# Fitting a helical minibinder to a DUF5082 domain-containing protein

The binding site on this DUF5082 domain-containing protein is a long, mostly helical surface where hydrophobic side chains lie among amides, acids and lysines. A binder has to cover the greasy parts while finding partners for any polar groups it shields from water. Here that task falls to a 68-residue minibinder with two helices. All structures and outcomes below are computed predictions, plausible but untested by experiment.

Target sequence: MLDLYHINRDLMVMQGFIQSANSRLAEKREELDRLEKALTDLKENKQSFSDQKDVCLDPKFTLQTLNGKNANQLDDLKKGDVQASFVGIANEQISQAESDLSTQVTVIKGEIGSIESNISTFESKRNQLTIQRQEVLNQS

Starting binder sequence: SVEDTIKTLERLKDKLQDLVKELEKKGSDPETKRYVAKIRDIIKTIENFIEFLKWFAEYLRRDEERGQ

This is the structural model for those sequences.
């Protein structure tokens, strides 16, 4: 037979766990919102970048100047470096960052699910203790 | 790495800014002005990538500290 002192102590502990878990849940939901907004913004910027990648590769507007021999030297420097950067950025580095961010979104969603499951467990235990408390009070 | 990506983007931004300066020195015909405007839009998009990458790097660093 559980006594009232131990039941009330366990109820306070359980309510503390629920309050802590709800605080963590709120923090994780805010974190998820920030990550999802960042992912949406990244996808929009990536699309804009992809739509404009041919601007730097347009033969009409190469890095050549109209002033003769300086045009060849300037074009070689900017054309090669700019083209390599666009291909590398679009195909490797930004797509990898998008994938990493998307993975982090999934991780946070999993953590939220785990916290929600813990809260459900704590609430079930609190309900059991509440029933036990009432049973003790009814016997007095 | 995220730092390497930021360096690549910063180099690309610098080269595009230099290109804009050279084109503006050469003249201001309407077609060149439209091309410069497109390059400036690309520069803005690169700045947005750099801002995101710096934020994401800091986010991952803080996440690792919490895991410690």
């Amino acid at each position: 037979m559980l006594d009232l002192y131990h039941i009330n102590r366990d109820l306070m502990v359980m309510q503390g766990f629920i309050q802590s878990a709800n605080s963590r849940l709120a923090e994780k939901r805010e974190e998820l919102d920030r990550l999802e907004k960042a992912l949406t913004d990244l996808k929009e910027n990536k699309q804009s970048f992809s739509d404009q990648k041919d601007v730097c590769l347009d033969p009409k507007f190469t890095l050549q100047t109209l002033n003769g021999k300086n045009a060849n030297q300037l074009d070689d420097l900017k054309k090669g470096d700019v083209q390599a950067s666009f291909v590398g950025i679009a195909n490797e580095q930004i797509s990898q960052a998008e994938s990493d961010l998307s993975t982090q979104v999934t991780v946070i969603k999993g953590e939220i699910g785990s916290i929600e499951s813990n809260i459900s467990t704590f609430e079930s235990k609190r309900n059991q203790l509440t029933i036990q408390r009432q049973e003790v009070l009814n016997q007095s | 790495s995220v730092e390497d990506t930021i360096k690549t983007l910063e180099r690309l931004k610098d080269k595009l800014q230099d290109l804009v300066k050279e084109l503006e020195k050469k003249g201001s015909d309407p077609e060149t002005k439209r091309y410069v405007a497109k390059i400036r839009d690309i520069i803005k998009t690169i700045e947005n990538f750099i801002e995101f990458l710096k934020w994401f790097a800091e986010y991952l660093r803080r996440d690792e500290e919490r895991g410690q």

Each mutant is compared with the template, meaning the best design so far, beginning with the starting binder. Mutations always refer to the binder.

## L60H

Binder L60, on helix 2, only grazes target Q104. Is L60H better than the template, worse, or tied?

It is predicted to be far worse. The mutant has no reliable modelled pose, so its contacts cannot explain the loss. One possibility is that leucine supports the binder's own helical packing, which the more polar histidine would do less well.

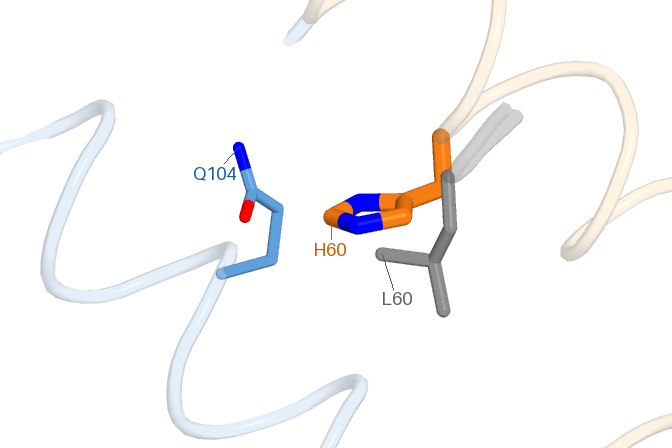
L60H beside target Q104, with the old side chain in gray, the new one in orange and the target residue in blue. Each close-up shows one of several predicted models, with close polar atoms joined by dashes; the description keeps to bonds found in a majority of the models.

## T8S/I39L

Binder T8, on helix 1, lightly touches target I89 and Q93, while binder I39, on helix 2, brushes target V55. If only mutants that improve binding are worth making, does T8S/I39L qualify?

It does not, as predicted binding falls sharply. S8 rests against target I89 and hydrogen-bonds to Q93, L39 grazes target C56, and binder K15 gains a hydrogen bond to target S85. These contacts do not account for the drop, and neither mutation can be blamed alone.

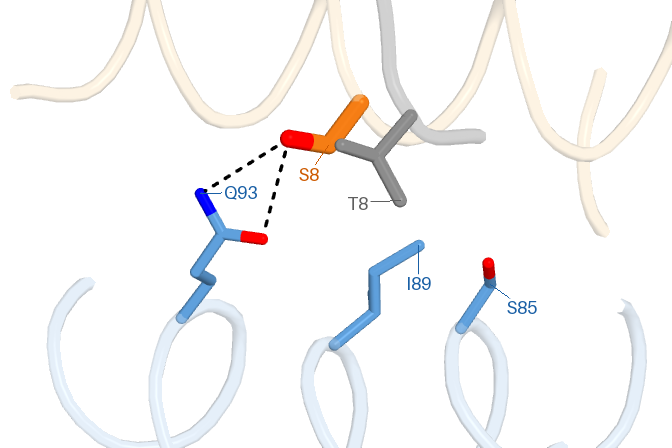
T8S with target S85, I89 and Q93.

## F52W

Binder F52, on helix 2, sits against target L42 and L101. What is the call on F52W: keep, cut or indifferent?

Cut, because modelled binding is much weaker. W52 still meets both leucines and adds contact with target A38, including a hydrogen bond to its backbone. However, the pose shifts, and binder F49 loses target K46. The larger indole probably fits only by displacing the binder, at a cost the hydrogen bond cannot repay.

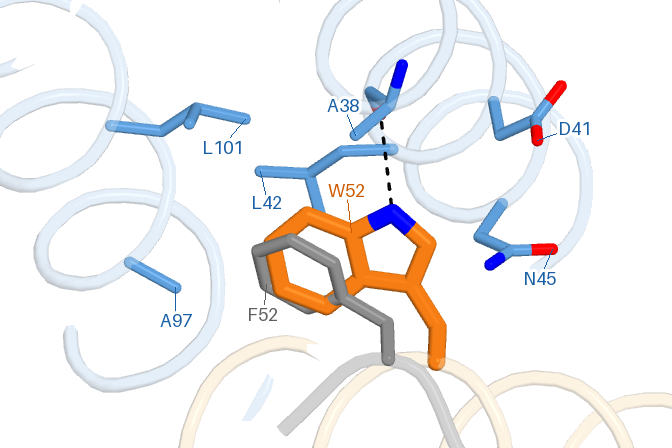
F52W among target A38, D41, L42, N45, A97 and L101.

## K15S/D41A

Binder K15, on helix 1, lies against target D81 and forms a salt bridge with it. Binder D41, on helix 2, just reaches target Q52. Which binds more strongly, K15S/D41A or the template?

Neither, by prediction, so the template stays. S15 gives up the salt bridge and skims target L63 and Q83, A41 still just reaches target Q52, and binder F56 gains target Q104. The bridge may be worth little, as is common near solvent, although the other changes could mask its loss.

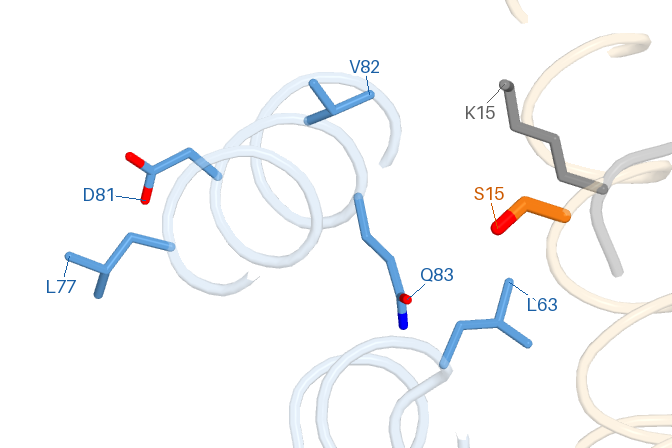
K15S with target L63, L77, D81, V82 and Q83.

## L12Y

Binder L12, on helix 1, contacts target V82 and F86. What happens to binding if L12Y is introduced?

Predicted binding stays about where it is, and the mutation is not carried forward. Y12 lies across target S85, F86 and I89, and binder F56 picks up target Q104. There seems to be room for a ring here, but it may simply trade one set of contacts for a comparable one.

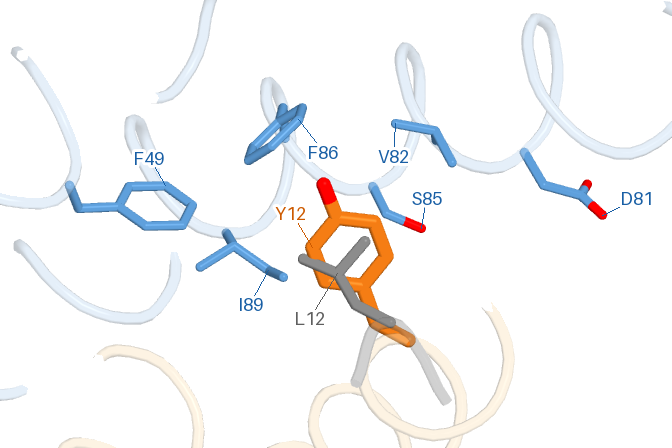
L12Y with nearby target residues, including V82, S85, F86 and I89.

## I39M/Y59R

Binder I39 makes slight contact with target V55. Farther along helix 2, Y59 lies against target E31, L35 and Q104, hydrogen-bonding to the glutamate and glutamine. Does I39M/Y59R reduce binding?

Yes, a large reduction is predicted, and no dependable pose emerges. Arginine might seem a natural partner for target E31, but it lacks the ring that covers target L35. That loss could matter, as could the flexible methionine, and this pair cannot separate the two.

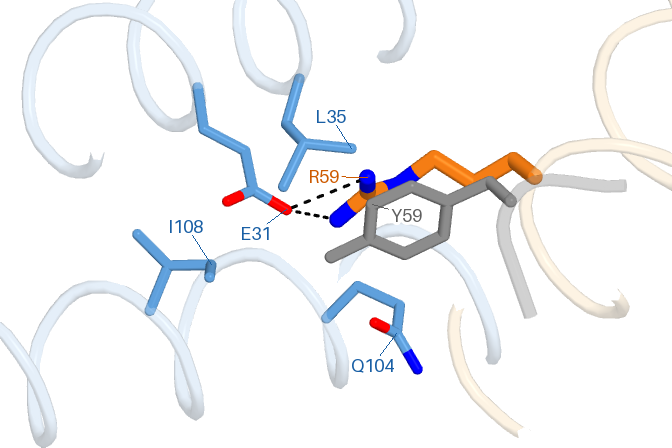
Y59R with target E31, L35, Q104 and I108.

## D63R

Binder D63, late in helix 2, holds its negative charge close to that of target E31. Should D63R be tagged better, worse or a tie?

Better, in the prediction, and this mutant becomes the template. R63 forms salt bridges with target E31 and E111 and a hydrogen bond with Q104. Elsewhere, binder L23 and K26 gain target L66, and binder F56 gains target Q104. Turning repulsion into attraction is the likely benefit, apparently enough to outweigh the nearby positive charge of target K28.

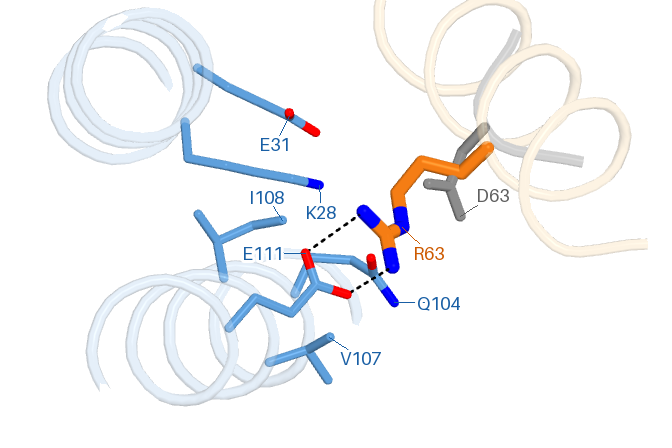
D63R among target K28, E31, Q104, V107, I108 and E111.

## I42L/F49I

In the middle of helix 2, binder I42 contacts target Q52, while binder F49 spreads over target L42, N45, K46, F49 and I94. With improved binding as the requirement, does I42L/F49I qualify?

It does: computed binding rises, and both mutations join D63R in the template. Binder L42 reaches target F49 as well as Q52, while the smaller I49 retains only target N45 and I94. On helix 1, T8 gains target A90 and a hydrogen bond to Q93, L9 gains target I94, and K26 loses target L66.

Removing the bulky ring may let helix 1 settle closer, or leucine may fit its spot better than isoleucine. The credit belongs to the pair.

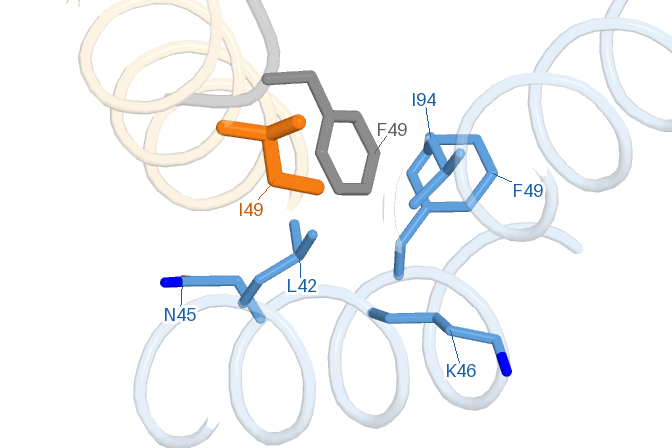
Binder mutation F49I with target L42, N45, K46, F49 and I94.

## Y59V

In the new template, binder Y59 covers target E31, L35 and Q104 and hydrogen-bonds to the glutamate. Is Y59V a keep, a cut or a matter of indifference?

A cut, since predicted binding worsens. V59 makes no lasting contact with the target, and binder L12 loses target V87. Valine is probably too short to span the gap, and it has no hydroxyl to offer the acid.

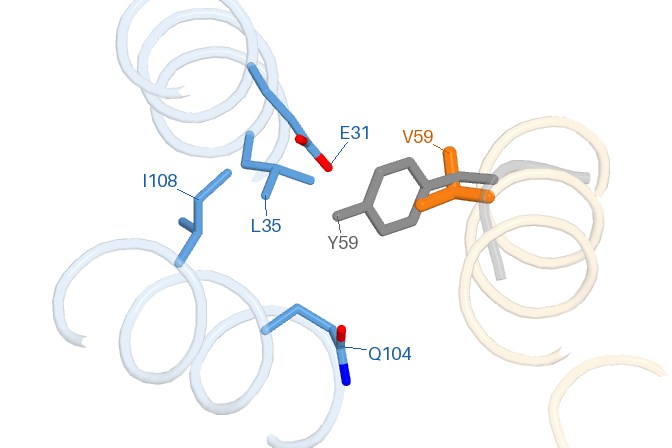
Y59V with target E31, L35, Q104 and I108.

## Q68L

Binder Q68, in the terminal loop, hydrogen-bonds to target K28. How does Q68L rank against the template?

They look equivalent in the model, and the template is retained. L68 finds no stable partner on the target, and binder L12 loses target V87. A hydrogen bond from a mobile chain end probably contributes little.

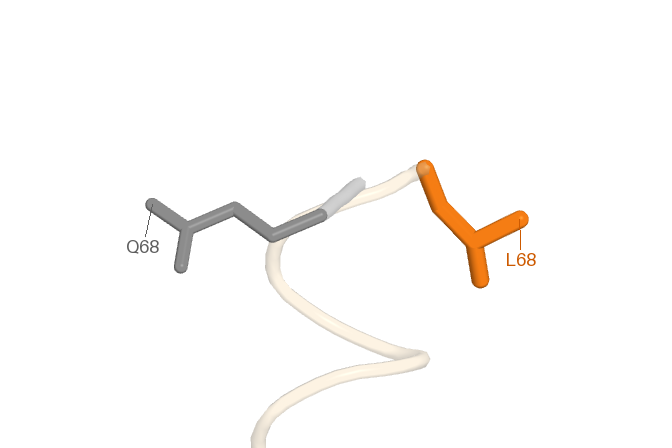
Q68L, with the old binder laid onto the new pose and no target residue near enough to draw.

## Y35M

Binder Y35, on helix 2, rests on target V55, D58 and F61 and hydrogen-bonds to the backbone of that valine and phenylalanine. Suppose Y35M is introduced: what happens to binding?

It is expected to stay much the same, leaving the template unchanged. M35 keeps target D58 and F61 without the hydrogen bonds. Binder I39 gains target F61, while binder L12 loses target V87. Hydrophobic cover of this target loop may matter more than the hydroxyl.

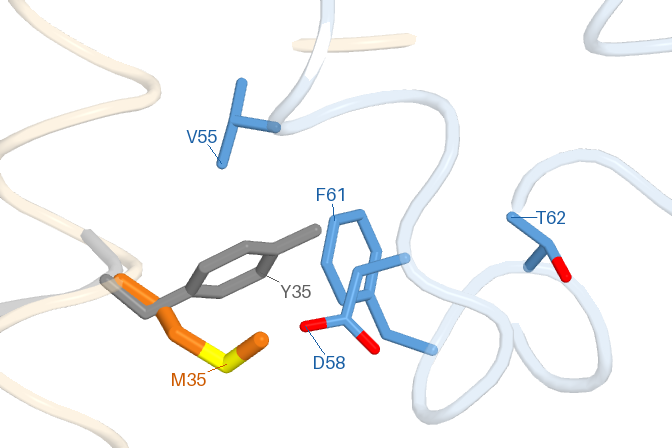
Y35M with target V55, D58, F61 and T62.

## Q68N

Q68N shortens the binder residue that hydrogen-bonds to target K28 while preserving its amide. Does it reduce binding?

No, predicted binding holds, though without a gain to carry forward. N68 has no persistent target contact, and binder L16 picks up target C56. Since both leucine and asparagine give up the hydrogen bond at no evident cost, it appears dispensable.

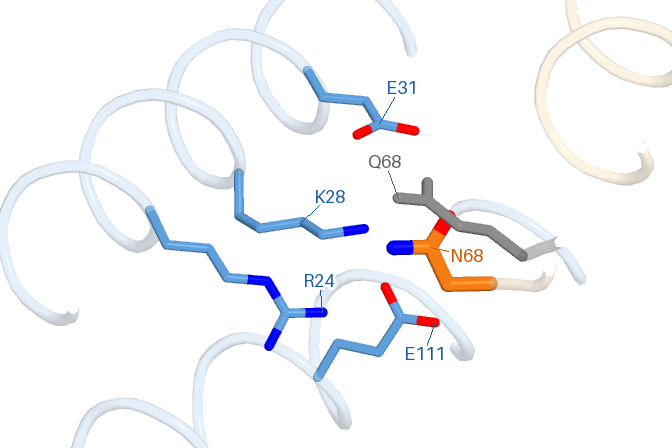
Q68N with target R24, K28, E31 and E111.

## L23F

Binder L23, on helix 1, leans on target F61. Is L23F better, worse or a tie?

The prediction is a tie, so leucine stays. F23 meets the same target ring, and binder E31 gains contact with target K60. Leucine probably already supplies the hydrophobic contact this spot can use.

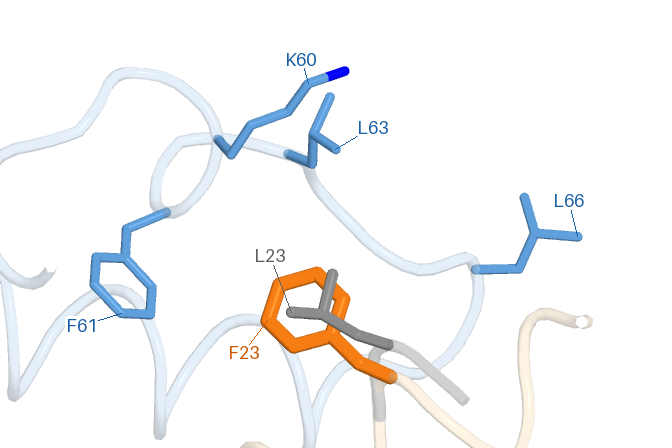
L23F with target K60, F61, L63 and L66.

## E31Y

Binder E31, early in helix 2, forms a salt bridge with target K60. Does E31Y earn a place among mutants that improve binding?

It does not, because modelled binding is essentially flat. Y31 hydrogen-bonds to target D58 and lies along target K60 and F61. These contacts may roughly repay the lost salt bridge, or the position may contribute little either way.

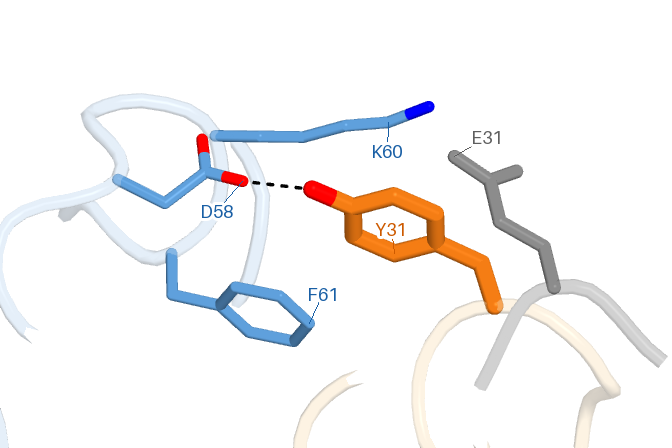
Binder mutation E31Y with target D58, K60 and F61.

## F52W/Y59G

Binder F52 now nestles among target A38, L42 and L101. Binder Y59 contacts target L35 and Q104 and hydrogen-bonds to target E31. Keep, cut or indifferent for F52W/Y59G?

Cut, with a large predicted loss. W52 keeps its neighbours and hydrogen-bonds to the backbone of target A38, but G59 has no consistent target contact. Binder T8 loses its hydrogen bond to target Q93, and binder L9 and I39 lose target I94 and V55, respectively. Binder L19 and I49 gain target L74 and F49.

Both mutations plausibly hurt: F52W alone fares badly in the starting binder, and glycine removes the tyrosine's contacts while tending to loosen a helix.

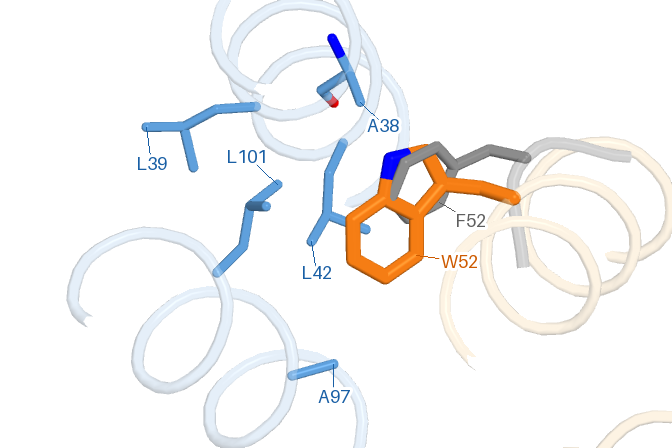
F52W with target A38, L39, L42, A97 and L101.

## D41P

Binder D41, within helix 2, makes only glancing contact with target Q52. Which is the stronger binder, D41P or the template?

Neither is predicted to have the edge, and aspartate stays. P41 brushes target Q52 just as lightly. Proline usually disrupts a helix, and the contacts do not explain why it is tolerated here.

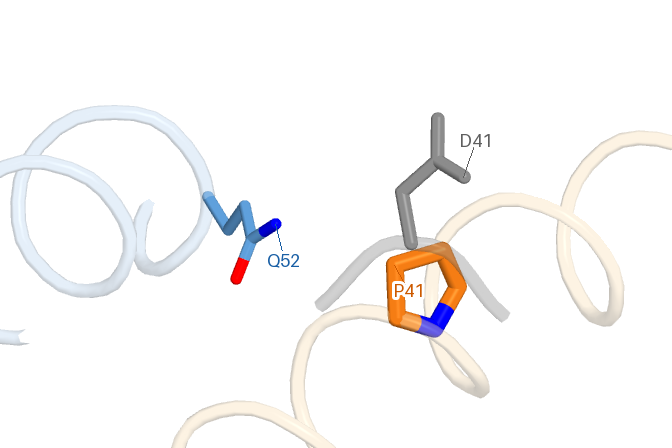
D41P beside target Q52.

## L9M/I46S

Binder L9, on helix 1, touches target I94, and binder I46, on helix 2, presses against target F49. What happens to binding with L9M/I46S?

Computed binding hardly moves, and the template stands. S46 scarcely reaches target F49, but M9 now contacts that ring as well as target I94, and binder I49 also meets the ring. These side chains may fill in for the lost isoleucine, so serine alone is not necessarily harmless.

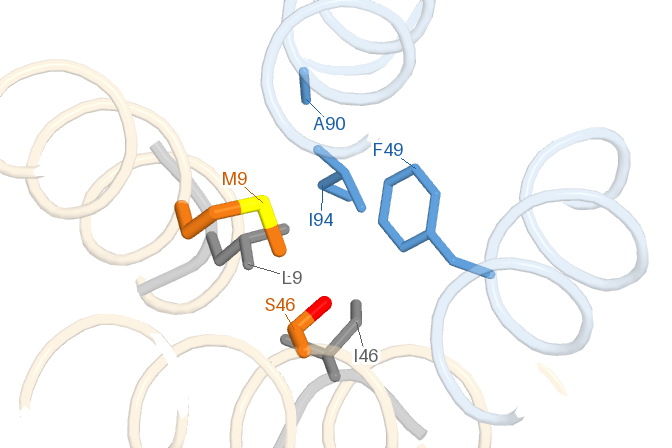
L9M/I46S with target F49, A90 and I94.

## The I42L/F49I/D63R design

The best design overall carries I42L/F49I/D63R. It is predicted to bind far better than the starting binder, and its interface is modelled with confidence.

Final binder sequence: SVEDTIKTLERLKDKLQDLVKELEKKGSDPETKRYVAKIRDLIKTIENIIEFLKWFAEYLRRREERGQ

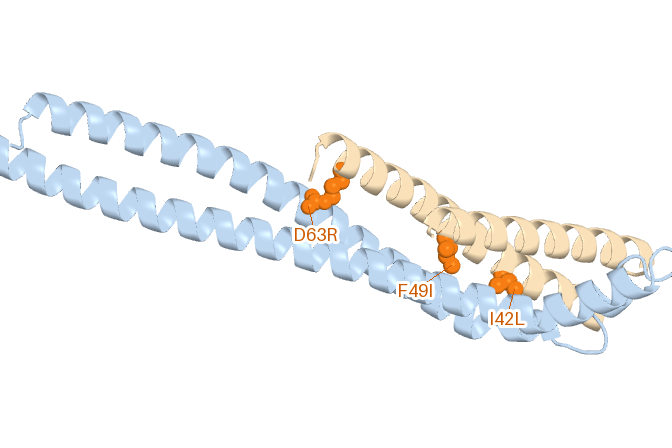
The whole final complex, with the target in pale blue, the binder in pale orange and the side chains that differ from the start as orange spheres.

## What this target wants from a binder

The predictions favor a hydrophobic stripe along helix 2 that ends in complementary charge. At its center, they prefer binder L42 and I49 as a pair, facing the target's F49 and I94 region, with binder T8, L9 and L12 alongside on helix 1. Binder F52 suits the patch formed by target A38, L42 and L101. Binder W55 and F56 extend the aromatic surface, though neither is varied here. Beyond them, the favored choices are tyrosine at binder position 59, reaching target E31, L35 and Q104, leucine at 60, and arginine at 63 for target E31 and E111.

The same predictions argue against tryptophan at binder position 52, a short side chain at 59, histidine at 60 and an acid at 63. Replacing binder I39 calls for caution, although the evidence comes only from double mutants. Binder positions 12, 23, 31 and 35 each tolerate the hydrophobic or aromatic alternative tried, and 41 and 68 seem to ask little of their side chains. Across the site, the predictions favor matched size and charge over simply adding bulk or hydrogen bonds.